Q: What surface does this minibinder cover?

A: A mostly helical, largely hydrophobic patch, with charged residues at its edges, on a cyclic nucleotide-binding domain-containing protein from an Actinomycetota bacterium. All structures and binding outcomes here are computer predictions, not measurements.

Q: The target is MTTQIGLFRNARHVRDLAPGEVLFTVGDHGDAMFSVLEGSISLLDGDRLVEAVGPGGIIGELVLVEPGPRSLHAVATAPTRVAVVGEQEFHFLVQEHPSFALSVMKVMAERLRRNDATARGATPPASA

The starting binder is QTRIYLFFFKNFKDLLRAYRNGESREEIKEIFRERAGLDDEKSEKMKRIFDEVFEQLWELLRQ

Folding the sequences together gives this model.
């Protein structure tokens, strides 16, 4: 996960979540991604923990490529603060910091490799 | 440039699909260079930036 907290020092859209509060659930329409500023968000497939995302982490990035339904549940597991990054804010951030797009794509690639290992029958991680 | 990074971001799913289908690196690079409108681009700087970003993404996919 890349550390992106400095990019969001003056973020316009911030959400605070209590422990147990849902950021989004499967099937919700999504048009924004989130960056964790403080706390932790767990990504869940049903009851299965897919990933725990802490400060500097990114959540929901796929909807910035193509808006659509969320594929996982995202739930705060601690007092959590996230920056909300819609399409226009994303483009602004890339204009100011071009490497930001690369860091988001790195996260997408890492998550894809994890899914490919599970789907292709490679030795999955113990926590999968 | 911003244009090149945004191009790859918007086309990242297609890049992933081509990678998963086993298409060669050079075939994929040529296809996306054409899609980005760089086949006839006279600026060596823009072509160099495209190639550098493409190679970084390719390395990420291989990991």
């Amino acid at each position: 996960m890349t550390t992106q907290i400095g990019l969001f020092r003056n973020a316009r859209h911030v959400r605070d979540l209590a422990p147990g509060e849902v950021l989004f659930t499967v099937g919700d329409h999504g048009d924004a991604m989130f960056s964790v500023l403080e706390g932790s968000i767990s990504l869940l497939d049903g009851d299965r923990l897919v990933e725990a995302v802490g400060p500097g982490g990114i959540i929901g990035e796929l909807v910035l490529v193509e808006p659509g339904p969320r594929s996982l549940h995202a739930v705060a597991t601690a007092p959590t603060r996230v920056a909300v990054v819609g399409e226009q804010e994303f483009h602004f951030l890339v204009q100011e910091h071009p490497s930001f797009a690369l860091s988001v794509m790195k996260v997408m690639a890492e998550r894809l490799r994890r899914n490919d290992a599970t789907a292709r029958g490679a030795t999955p991680p113990a926590s999968a | 440039q911003t244009r090149i990074y945004l191009f790859f971001f918007k086309n990242f799913k297609d890049l992933l699909r081509a990678y998963r289908n086993g298409e060669s690196r050079e075939e994929i690079k040529e296809i996306f260079r054409e899609r980005a409108g760089l086949d006839d681009e006279k600026s060596e700087k823009m072509k160099r930036i495209f190639d550098e970003v493409f190679e970084q993404l390719w390395e990420l996919l291989r990991q």

Each mutant is compared with the best so far, the working design. What happens with F to H at position 8 and F to L at position 9?

A: In the binder's first helix, F8 touches target M105, while F9 nestles among target L64, V65, F90, V104, M105 and M108. The mutant is predicted to impair binding. H8 still meets M105, but L9 loses L64, V65 and M108 while picking up A101. Leucine probably underfills this pocket, though either substitution could contribute.

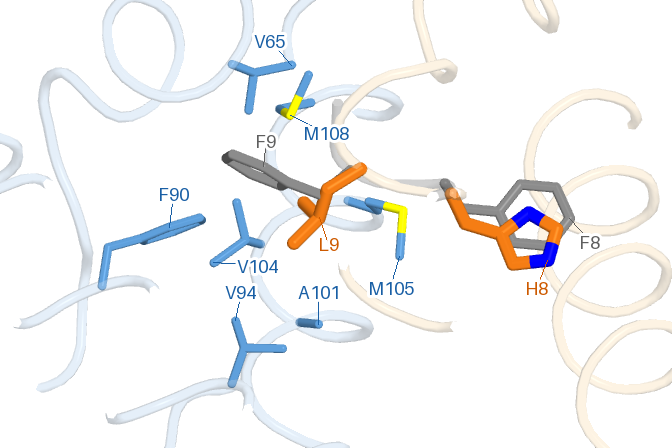
F9L and F8H near target V65, F90, M105 and M108, with old side chains gray, new ones orange and target residues blue. The close-ups each come from a single predicted structure, whose polar contacts are dashed; a bond that most other predictions lack is treated as absent in the text.

Q: And T to H at position 2, with Q to E at position 63?

A: Both sit at the binder's ends, T2 against target V94 and Q95, and Q63 grazing target R113. Predicted affinity is essentially unchanged. The contacts persist, and E63 may be too loosely placed to profit from the arginine's positive charge.

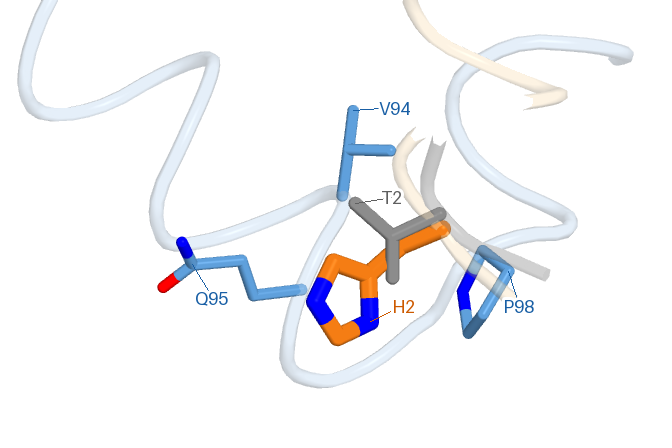
T2H beside target V94, Q95 and P98.

Q: What about L to T at position 6 and L to W at position 57?

A: L6 rests on target F90, H91 and V94, and L57, in the binder's third helix, on target L102 and M105. The mutant underperforms badly in silico, with no reliable bound structure. Threonine may offer too little hydrophobic surface, or tryptophan too much bulk.

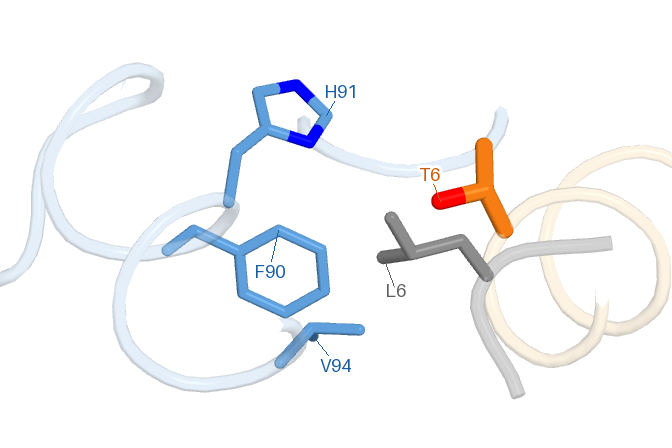
L6T with target F90, H91 and V94.

Q: Suppose it is L to Q at position 6 and F to V at position 8?

A: L6 covers that same patch, and F8 meets target M105. Predicted affinity is far lower, and the binder cannot be placed with confidence. Glutamine brings a polar amide to a greasy surface, and valine is a weak helix former, so either could be responsible.

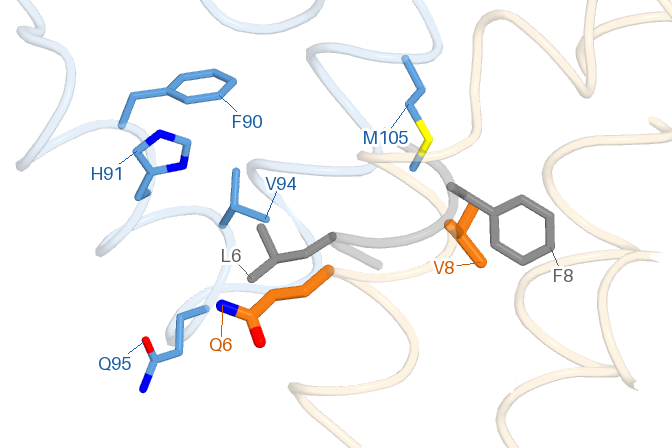
L6Q and F8V near target F90, H91, V94 and M105.

Q: How about Y to S at position 5 and R to L at position 20?

A: Y5 lies across target P98, A101 and L102, and R20 forms a salt bridge with target D116. This pair is predicted to impair binding severely, leaving the binding geometry uncertain. Serine cannot cover what the ring did and leucine cannot pair with aspartate, so contacts at both ends of the helix probably suffer.

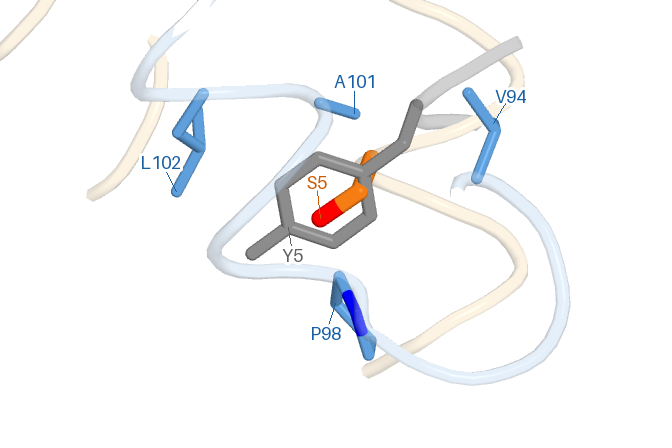
Y5S with target P98, A101 and L102.

Q: What follows from L to R at position 57 and L to Q at position 60?

A: L57 contacts target L102 and M105. L60 leans on target K106, and its backbone hydrogen-bonds to target R113. Predicted affinity is much lower, and no dependable complex emerges. Polar groups plausibly disrupt this hydrophobic face, and the arginine may also be repelled by K106.

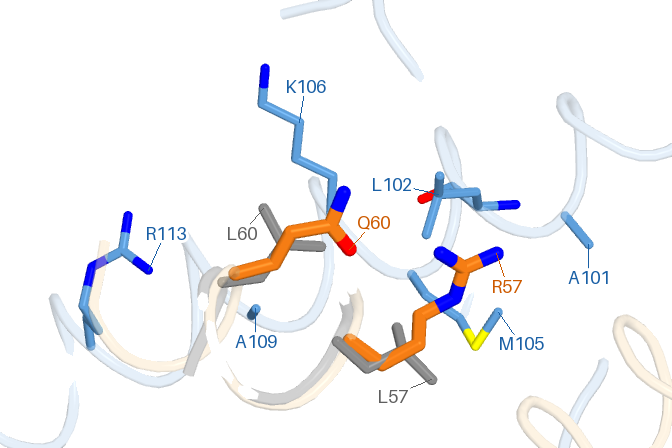
L60Q and L57R, overlaid on the working design's pose, near target L102, M105, K106 and R113.

Q: And F to P at position 9, with Q to S at position 56?

A: F9 fills the hydrophobic pocket, and Q56 touches target L102. The mutant greatly underperforms in silico and has no trustworthy docked position. Proline removes the ring and tends to break helices, making it the likelier cause, although serine's effect is not separated.

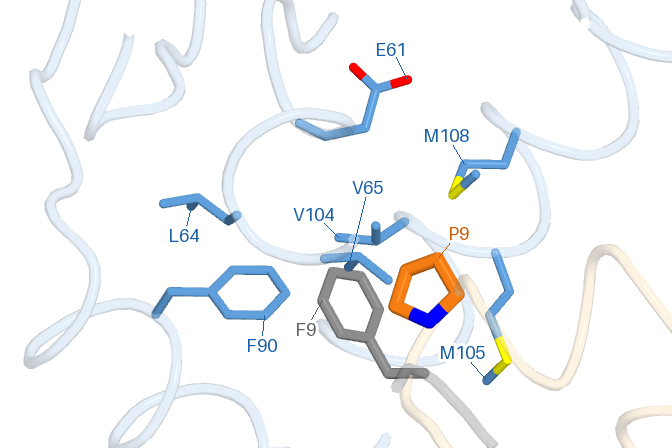
F9P among target L64, V65, F90, V104, M105 and M108.

Q: What about K to L at position 13 and L to I at position 61?

A: K13 has no lasting target contact, and binder L61 only brushes target A109 and R113. The pair is predicted to improve binding, and both substitutions enter the working design. L13 now reaches target V65 and M108, while I61 makes no consistent contact. One helical turn from F9, leucine probably extends the hydrophobic face, though it is not tested alone.

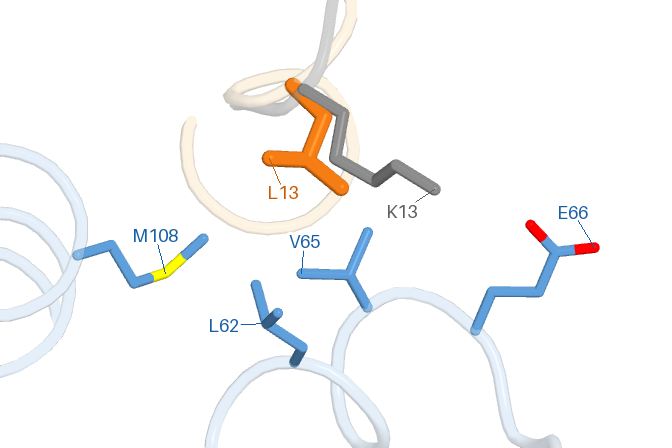
K13L beside target L62, V65, E66 and M108.

Q: Take L to S at position 57 and L to P at position 60.

A: These leucines rest on target L102, M105 and K106. Predicted affinity is far lower, with no convincing arrangement of the chains. Serine sheds hydrophobic surface, and proline may distort the backbone that bonds to target R113.

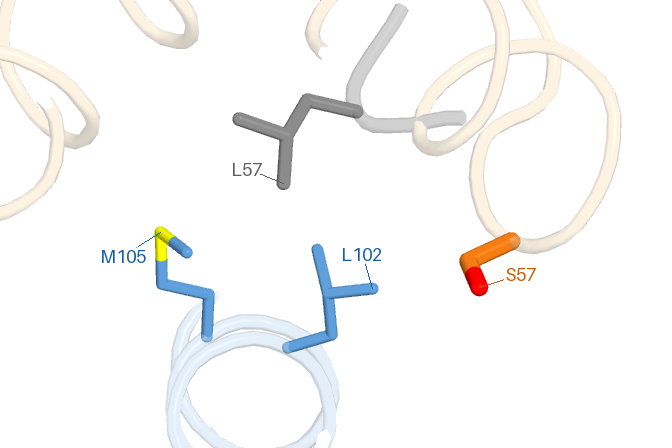
L57S, overlaid on the working design's pose, near target L102 and M105.

Q: And L to A at position 6, with R to P at position 20?

A: Here L6 touches target H91 and V94, while R20 lies against target L112 and pairs with D116. The substitutions are predicted to impair binding sharply, and the complex is too uncertain to read. Alanine probably leaves a gap, while proline removes the charge and may disturb the helix.

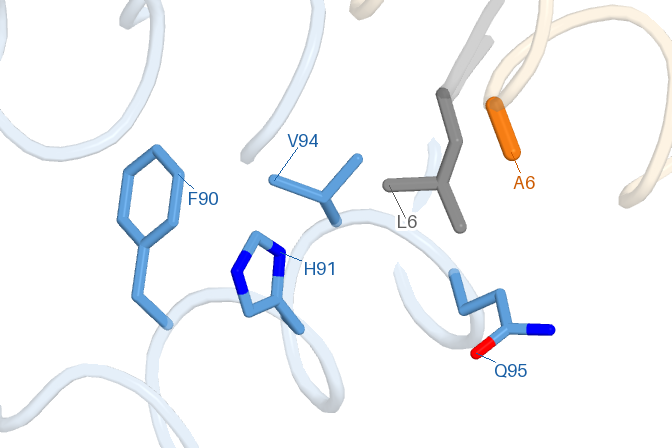
L6A with target F90, H91, V94 and Q95.

Q: What happens with T to G at position 2 and L to I at position 60?

A: T2 sits on target V94 and Q95, and L60 engages target K106 and R113. This mutant outperforms the working design in silico and replaces it. G2 only skims its neighbors, and I60 keeps both the packing and the backbone hydrogen bond. The contacts do not explain the gain.

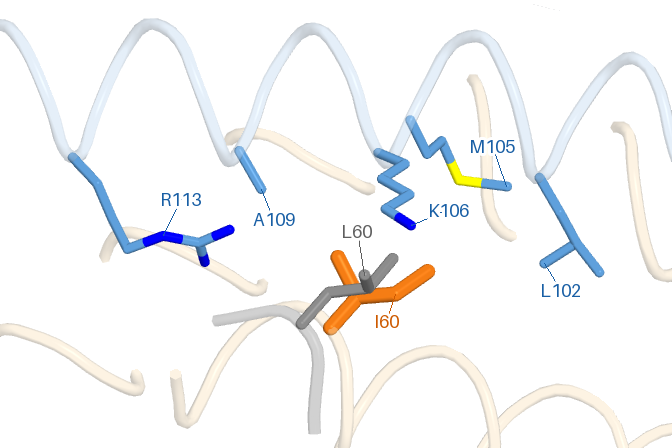
L60I near target L102, K106 and R113.

Q: How about F to I at position 9 and I to W at position 60?

A: F9 occupies its pocket, and I60 meets target K106 and R113. Predicted affinity is lower. I9 gains target V94 but loses L64, V65 and M108, much as leucine did. W60 gains target L102 but loses the bond to R113. Other contacts shift too, and binder K10 gives up a hydrogen bond to the backbone of target L64. An underfilled pocket and extra bulk at 60 are both plausible causes.

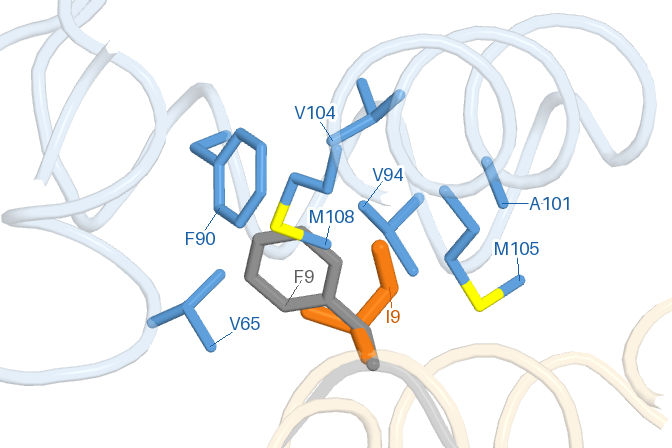
F9I among target V65, F90, V94, M105 and M108.

Q: And Y to R at position 5, with L to H at position 13?

A: Y5 covers target P98, A101 and L102, and L13 now contacts target L62 and V65. The mutant underperforms by a wide margin in silico. R5 keeps P98 and hydrogen-bonds to the backbone of target V94 and Q95, but leaves A101 and L102. H13 touches only target E66, and binder F9 slips off target L64. The new hydrogen bonds apparently cannot repay the lost hydrophobic packing.

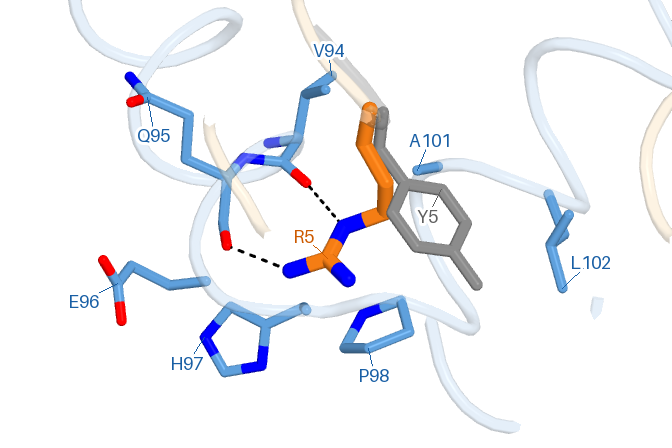
Y5R near target V94, Q95, P98 and L102.

Q: What about D to A at position 14 and W to Y at position 58?

A: Neither residue consistently touches the target. Predicted affinity stays about level, so the working design stands. Binder L16 picks up target L112, but both new side chains remain outside the interface, which probably explains the indifference.

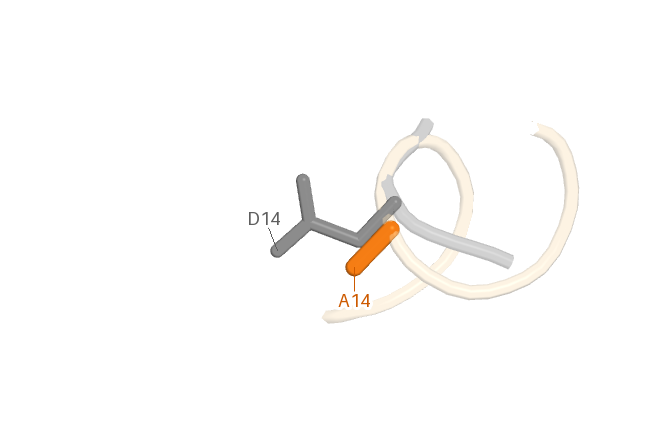
D14A, with no target residue close enough to be drawn.

Q: Suppose it is F to W at position 8 and I to V at position 60?

A: F8 touches target M105, and I60 contacts target K106 and R113. The pair is predicted to impair binding. All these contacts survive, so they offer no explanation. Tryptophan may be oversized, or valine a little short.

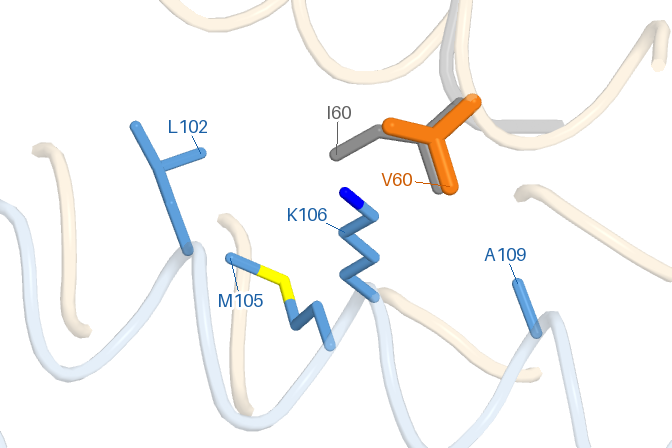
I60V near target L102, M105, K106 and A109.

Q: And Y to H at position 5, with F to L at position 8?

A: Y5 spans target P98, A101 and L102, with F8 on target M105. Predicted affinity is higher, and both substitutions join the working design. H5 retains P98 and L102, while L8 scarcely reaches M105. Binder L13 gains target E66, and I60 gains target L102. Smaller side chains may let the helices settle closer, but neither substitution can take the credit alone.

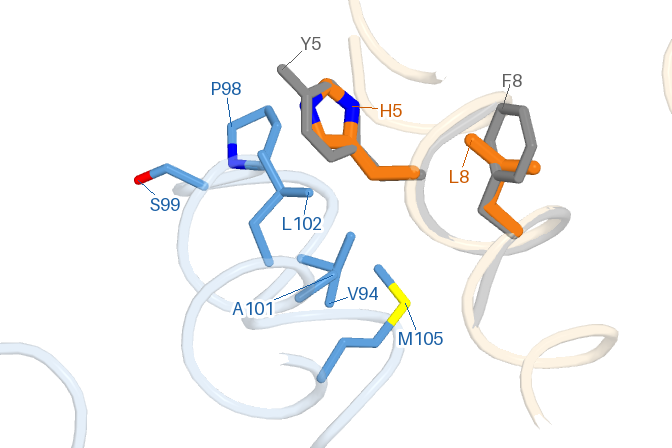
Y5H and F8L near target P98, A101, L102 and M105.

Q: Which design is best overall?

A: That one, which far outperforms the start in silico and has a confidently modelled interface. It carries G2, H5, L8, L13, I60 and I61, and reads QGRIHLFLFKNFLDLLRAYRNGESREEIKEIFRERAGLDDEKSEKMKRIFDEVFEQLWEIIRQ

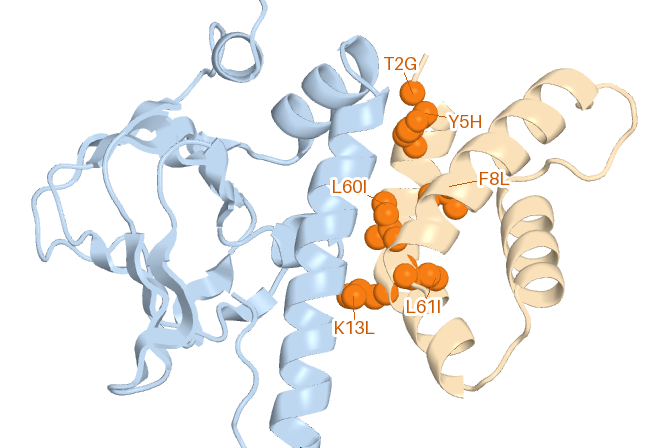
The whole final complex, target pale blue and binder pale orange, with side chains that differ from the start as orange spheres.

Q: What does this target want from a binder?

A: The predictions favor a hydrophobic face centered on binder F9, whose ring reaches target L64, V65, F90, V104, M105 and M108. Around it, they favor leucine at 6 against target F90 and H91, leucine at 13 against target V65, and a ring such as histidine at 5 over target P98 and L102. Position 8 needs no ring. On the third helix, they favor leucine at 57 on target M105 and isoleucine at 60 by target L102 and K106, its backbone bonded to R113.

The best design also keeps binder F12 on target M105, M108 and A109, and salt bridges from binder K10 and R20 to target E87 and D116. F12 and K10 are never varied, and because substitutions come in pairs, every single-position preference is an inference. The predictions disfavor smaller side chains at 9, small or polar ones at 6 and 57, losing the arginine at 20, and proline in the contacting helices.